# Swapping side chains on a minibinder for a bacterial sugar epimerase

Our target is bacterial dTDP-4-dehydrorhamnose 3,5-epimerase, an enzyme that helps make the sugar rhamnose. The site is an exposed strand and its neighboring loops, where a 65-residue minibinder pairs a strand of its own, backbone to backbone.

Target sequence: MTNESKWAIGGAIKDPKSITAQWNPSNLSLIDGVKVKEVKNVVKNNGFLTEIYRQDWELDNLTVDQIFQVSLLPGGISAWHAHEITTDRIFVNTGLIKVVLYDAREESPTYGQINEFRCGALRPLLIIVPPRVWHGVQNFTNEHAALLNIVDKAYQYDDPDHWRIPLDSPEIPYKFS

Starting binder: SVEIEEPEVDALLALDVVISAEYPFIDPDGRVRVLALNKDRDGEVTIEDDEGEEWEFEDGRFVEL

Co-folded model of the target and the binder:
């Protein structure tokens, strides 16, 4: 048996086996195809660690093709957005952001339904939004906020899979305030 | 009993749609709690916390039953 490992220099310690994060079943009536996972803030003496996404969680059998950040000034709103074929996975990493979903898919069992989440460090949620579900986000606080979006299909500069309806459209009954 | 002010909820409940919303808060013991509000197609509103207890919404605030 060899003790040699060229990269594991003196003082290196392999972490012990760790307890897995819990899957949090939701009492909310979710829009069809929307999934919500409460991820865990693991407290340490220097802060906390949050696993945001793992492939072995098997949430959607889709890839990770792009990760981007949206930063919102106090009161900032970004709505309404949808994708024809792209899946979003939204995580609020800074401050507090209201995430609102609206199901306009006429064939959906949840057609016309709204889901609203208030996400941040107190409620660390990974929200998976399937294609053709409308979504909007608002920094409803007086502090800076930001979210990550982990998408299965990267933004295509020549043919973006991005659809919009105006913030104040009567076609979506929810109003940001 | 615990009361949580959420004035935006009146406007939300006035919408003629099926709605589900979460409201995280910190209780007096310092624990993070979550209220789940569901308004169904018949307009019936249920409010449950993360321990399964029912709440109601009254005068701009959530009130523990």
């Amino acid at each position: 048996m060899t003790n040699e490992s060229k990269w594991a220099i003196g003082g290196a310690i392999k972490d012990p086996k760790s307890i897995t994060a819990q899957w949090n079943p939701s009492n909310l009536s979710l829009i069809d195809g929307v999934k919500v996972k409460e991820v865990k803030n693991v407290v340490k003496n220097n802060g906390f660690l949050t696993e945001i996404y793992r492939q072995d969680w098997e949430l959607d059998n889709l890839t990770v093709d792009q990760i981007f950040q949206v930063s919102l000034l106090p009161g900032g709103i970004s709505a309404w957005h949808a994708h024809e074929i792209t899946t979003d996975r939204i995580f609020v990493n800074t401050g507090l952001i209201k995430v609102v979903l609206y199901d306009a898919r006429e064939e959906s069992p949840t057609y016309g339904q709204i889901n609203e989440f208030r996400c941040g460090a107190l409620r660390p949620l990974l929200i998976i939004v399937p294609p053709r579900v409308w979504h909007g986000v608002q920094n409803f606080t007086n502090e800076h906020a930001a979210l990550l979006n982990i998408v299965d299909k990267a933004y295509q500069y020549d043919d973006p899979d991005h659809w919009r309806i105006p913030l104040d459209s009567p076609e979506i009954p929810y109003k940001f305030s | 009993s615990v009361e949580i002010e959420e004035p935006e909820v009146d406007a939300l409940l006035a919408l003629d749609v099926v709605i589900s919303a979460e409201y995280p808060f910190i209780d007096p013991d310092g624990r993070v709690r979550v209220l789940a509000l569901n308004k169904d197609r018949d307009g019936e509103v249920t409010i449950e916390d993360d321990e399964g207890e029912e709440w109601e919404f009254e005068d701009g605030r959530f009130v523990e039953l």

All structures and binding effects here are model predictions, so experiments might show something different. Each step alters the working design, meaning the best binder so far.

## Step 1: E8L+A21Q

Binder Glu8, in the helix, forms salt bridges with target Lys98 and Arg118, while Ala21, on the binder's pairing strand, rests against target Glu116. I'd call E8L+A21Q a big loser for predicted binding. No reliable complex emerges. Lost charge pairing or crowding could be responsible.

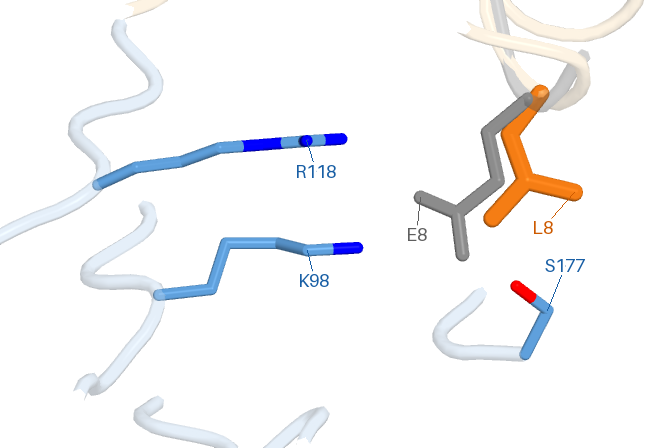
E8L overlaid on the earlier pose near target Lys98, Arg118 and Ser177, with the old side chain gray, the new one orange and target residues blue. These views use one predicted model apiece and draw its polar contacts as dashes; the discussion ignores those that don't recur across predictions.

## Step 2: A21Y

Tyrosine replaces the binder's Ala21, whose methyl group touches target Glu116. The A21Y variant shows much poorer predicted binding. The model cannot place it confidently, perhaps because the ring lacks room.

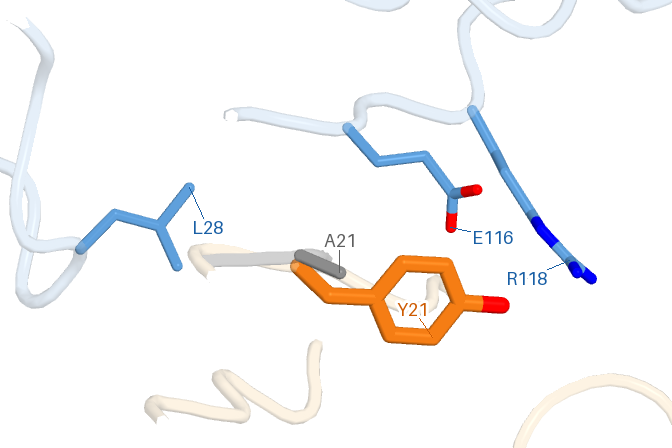
A21Y overlaid near target Leu28, Glu116 and Arg118.

## Step 3: S20K

Binder Ser20 touches target Leu28, hydrogen-bonds to the backbone of Ser29, and pairs its own backbone with Ile114 and Glu116. Looking at S20K, the computed binding verdict is strongly unfavorable. Its position becomes uncertain; long lysine probably cannot reproduce serine's close fit.

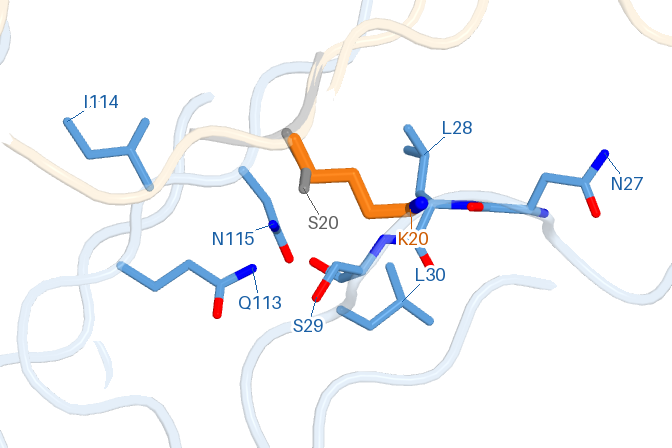
S20K overlaid near target Leu28, Ser29 and Ile114.

## Step 4: E6K

This swap reverses the charge of binder Glu6, a loop residue salt-bridged to target Arg118. Our calculations indicate that E6K strongly disfavors complex formation. No dependable pose results, plausibly because attraction to the arginine turns into repulsion.

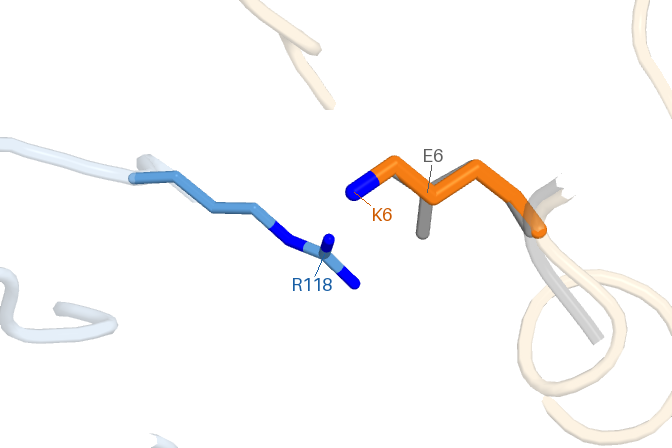
E6K overlaid near target Arg118.

## Step 5: A21R

Arginine puts a positive charge where binder Ala21 meets the target's negative Glu116. Against the target, variant A21R shows a large loss in predicted affinity. The model finds no convincing arrangement. As with tyrosine, bulk may be the problem, outweighing any charge attraction.

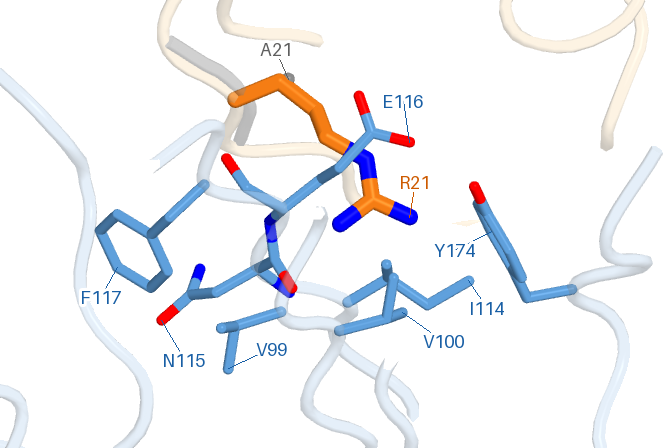
A21R overlaid near target Ile114, Glu116 and Tyr174.

## Step 6: L15F

Leu15, in a binder loop, only grazes target Pro173 and Tyr174; phenylalanine offers a broader nonpolar face. I'd call L15F a heavy loser for modelled binding. There is no trustworthy pose, and leucine's faint contacts don't explain so large a drop.

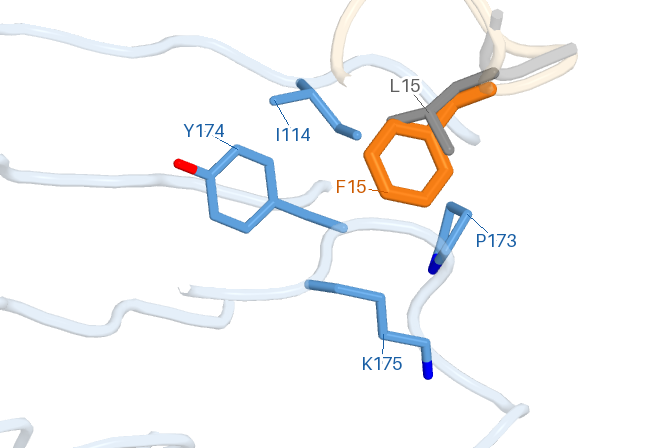
L15F overlaid near target Ile114, Pro173 and Tyr174.

## Step 7: E22R+L37H

Binder Glu22, on the pairing strand, lies against target Leu28 and Phe117 and salt-bridges Arg123. On the next binder strand, Leu37 just brushes target Leu28. The E22R+L37H variant shows far poorer computed binding. Its placement is unreliable. Repulsion from target Arg123 is plausible, though the histidine may also contribute.

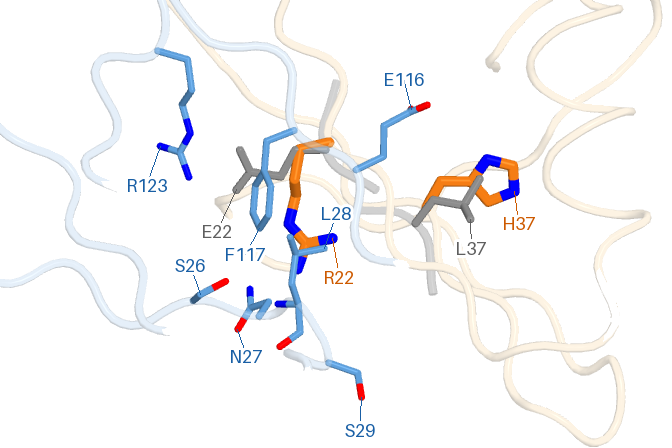
E22R+L37H overlaid near target Leu28, Phe117 and Arg123.

## Step 8: Y23D

Aspartate replaces binder Tyr23, a pairing-strand residue that leans on target Arg118. For Y23D, the predicted binding verdict is sharply unfavorable. No clear complex forms in the model, suggesting that a short acid cannot stand in for the ring's broad contact, even beside a positive charge.

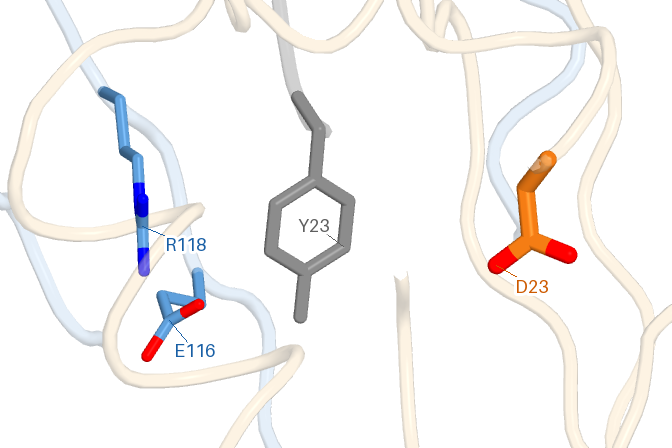
Y23D overlaid near target Glu116 and Arg118.

## Step 9: E6D

Binder Glu6, the salt-bridge partner of target Arg118, becomes one carbon shorter and keeps its charge. Our calculations indicate that E6D favors complex formation, so it joins the working design.

Asp6 retains the bridge. Elsewhere, binder Ser20 gains packing against target Ser29, while binder Ala21 loses contact with target Glu116 and binder Glu8 comes near that same acid. The shorter side chain may hold the bridge with less floppiness, but these mixed changes leave the reason open.

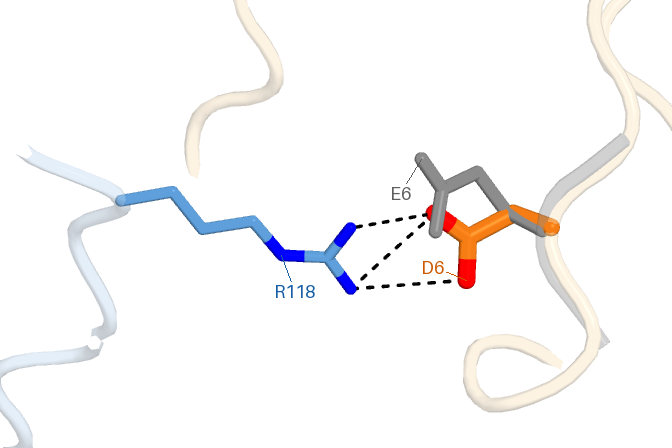
E6D beside target Arg118.

## Step 10: D10A+E22L

Asp10, in the binder's helix, has no lasting target contact. Binder Glu22 touches target Leu28 and Phe117 and bridges to Arg123. Variant D10A+E22L brings a gain in predicted affinity, and both swaps carry forward.

Leu22 gives up the salt bridge, keeps both nonpolar neighbors, and adds packing with target Trp23 and a backbone hydrogen bond with Arg118. Binder Ala21 again touches target Glu116, which binder Tyr23 now touches and hydrogen-bonds. Binder Glu8 leaves target Glu116 and loses its Arg118 bridge, and binder Leu15 loses contact with target Pro173. Leucine probably suits this greasy patch better than glutamate, although neither swap is tested alone.

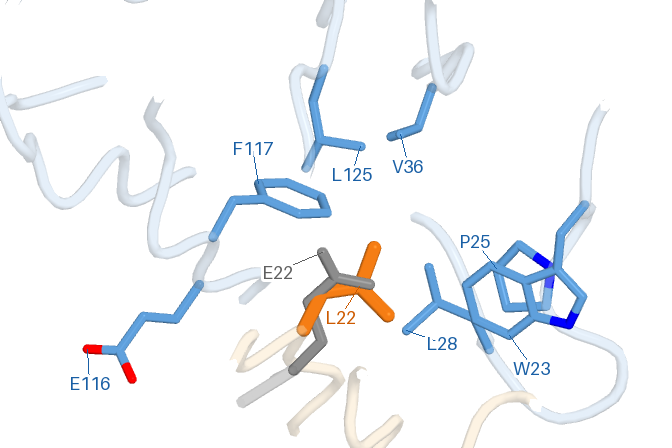
E22L among target Trp23, Leu28 and Phe117.

## Step 11: V34T

Binder Val34, one strand over from the pairing strand, touches target Trp23 and Arg123. Threonine has a similar shape but carries a hydroxyl. I'd call V34T about neutral for predicted binding, so valine stays. Thr34 keeps the tryptophan contact and trades packing against the arginine for a hydrogen bond, apparently an even exchange.

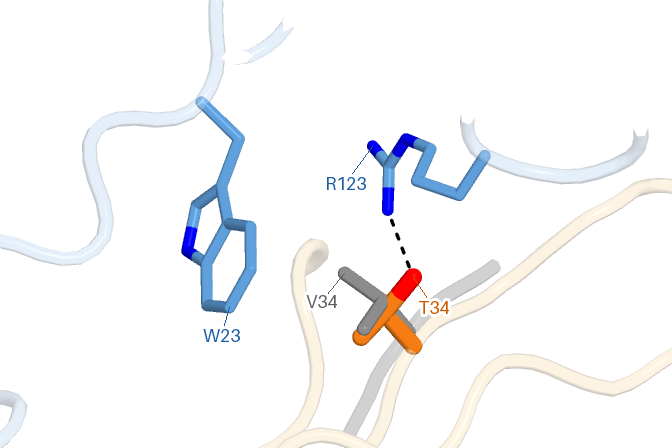
V34T beside target Trp23 and Arg123.

## Step 12: S20K+Y23W

Binder Ser20 nestles against target Leu28 and Ser29, while binder Tyr23 hydrogen-bonds target Glu116 and lies against it and Arg118. The S20K+Y23W variant shows much weaker modelled binding. It has no credible pose. Lysine was already damaging alone, so this says little about tryptophan.

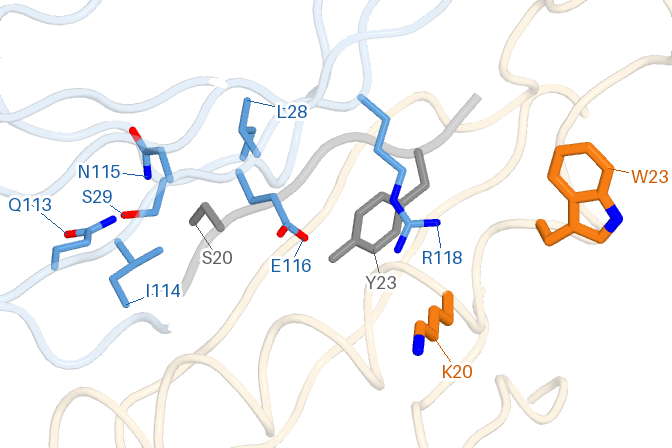
S20K+Y23W overlaid near target Ser29, Glu116 and Arg118.

## Step 13: A21D+E48Q

Binder Ala21 touches target Glu116, and Glu48, on another binder strand, hydrogen-bonds target Ser26. Looking at A21D+E48Q, the computed binding verdict is heavily unfavorable. The complex is uncertain. Aspartate may both crowd and repel the target's glutamate, but E48Q's share is unknown.

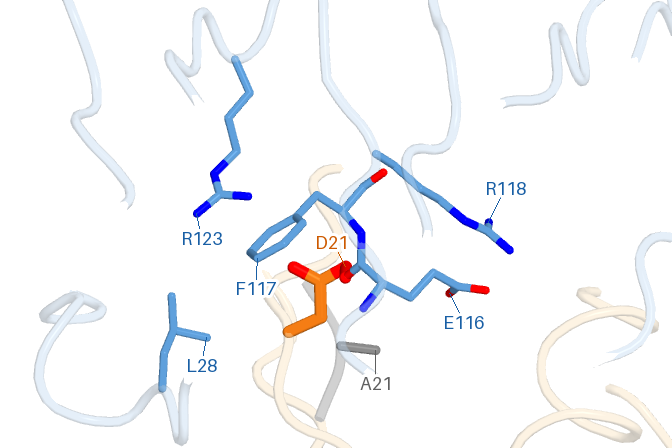
A21D near target Glu116, Phe117 and Arg118.

## Step 14: V18P

Binder Val18, in the loop entering the pairing strand, touches target Gln113 and shares a backbone hydrogen bond with Ile114. Our calculations indicate that V18P favors complex formation, and the working design takes it on.

Pro18 keeps those contacts, adding packing with target Gly112 and a backbone hydrogen bond to Gln113. Binder Arg41 also gains a hydrogen bond to the backbone of target Tyr111. Proline's ring may hold the loop in a shape ready for pairing.

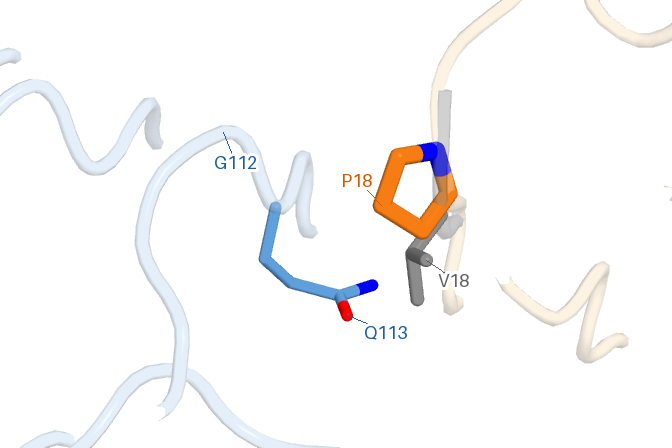
V18P beside target Gly112 and Gln113.

## Step 15: P24Y+V32Q

Binder Pro24, on the pairing strand, contacts target Arg118 and Arg123; binder Val32, one strand over, contacts target Leu122 and Arg123. Variant P24Y+V32Q suffers a large loss in predicted affinity.

Tyr24 touches target Leu122 and Arg123 but leaves Arg118, and Gln32 only skims Leu122. Binder Ser20 and Leu22 both lose target Leu28, and binder Pro18 loses its hydrogen bond to target Gln113. Added bulk, added polarity or both may unseat the strand.

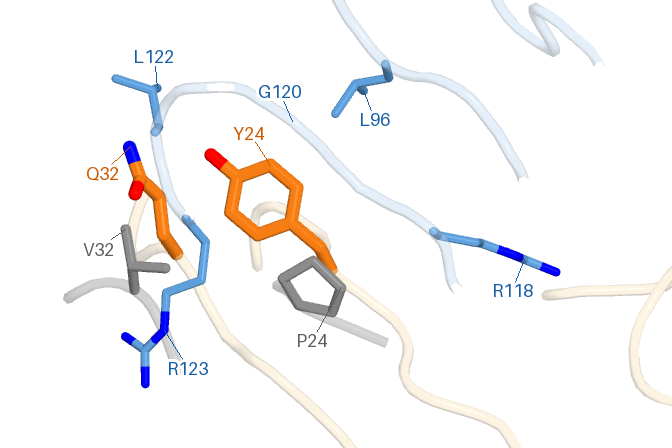
P24Y+V32Q near target Arg118, Leu122 and Arg123.

## The design with E6D+D10A+V18P+E22L

The best design overall comes from step 14. Its predicted binding is far better than the starting binder's, and its interface is modelled confidently.

Final binder: SVEIEDPEVAALLALDVPISALYPFIDPDGRVRVLALNKDRDGEVTIEDDEGEEWEFEDGRFVEL

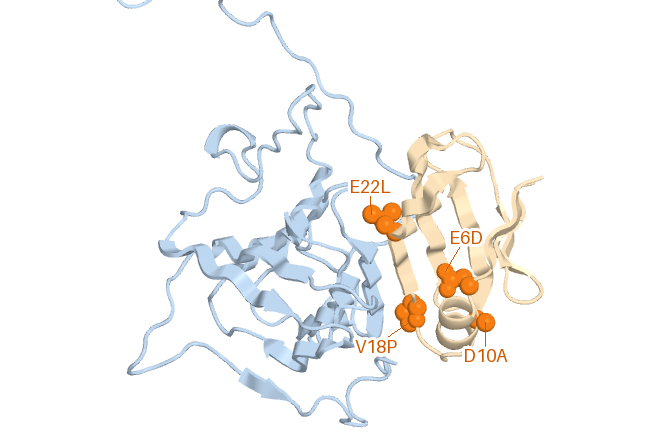
The final complex, with the target pale blue, the binder pale orange and side chains that differ from the start as orange spheres.

## What this target wants

The predictions favor a binder whose positions 18, 20 and 22 pair with the backbone of target Ile114, Glu116 and Arg118. Along that binder stretch, they favor proline at 18, small residues at 20 and 21, and tyrosine at 23 against target Glu116 and Arg118. Position 22 probably does best with a nonpolar side chain facing target Trp23, Leu28 and Phe117.

Around this core, the favored binder has a short acid at 6 for target Arg118 and keeps Glu8 for target Lys98. Its compact Pro24 and Val32 cover the surface around target Arg123, and either valine or threonine serves at 34.

The predictions argue against lysine at binder positions 6 or 20, bulk at 21, aspartate at 23 and phenylalanine at 15. An opposite charge nearby is not enough to justify a swap here, because the side chain apparently has to fit as well.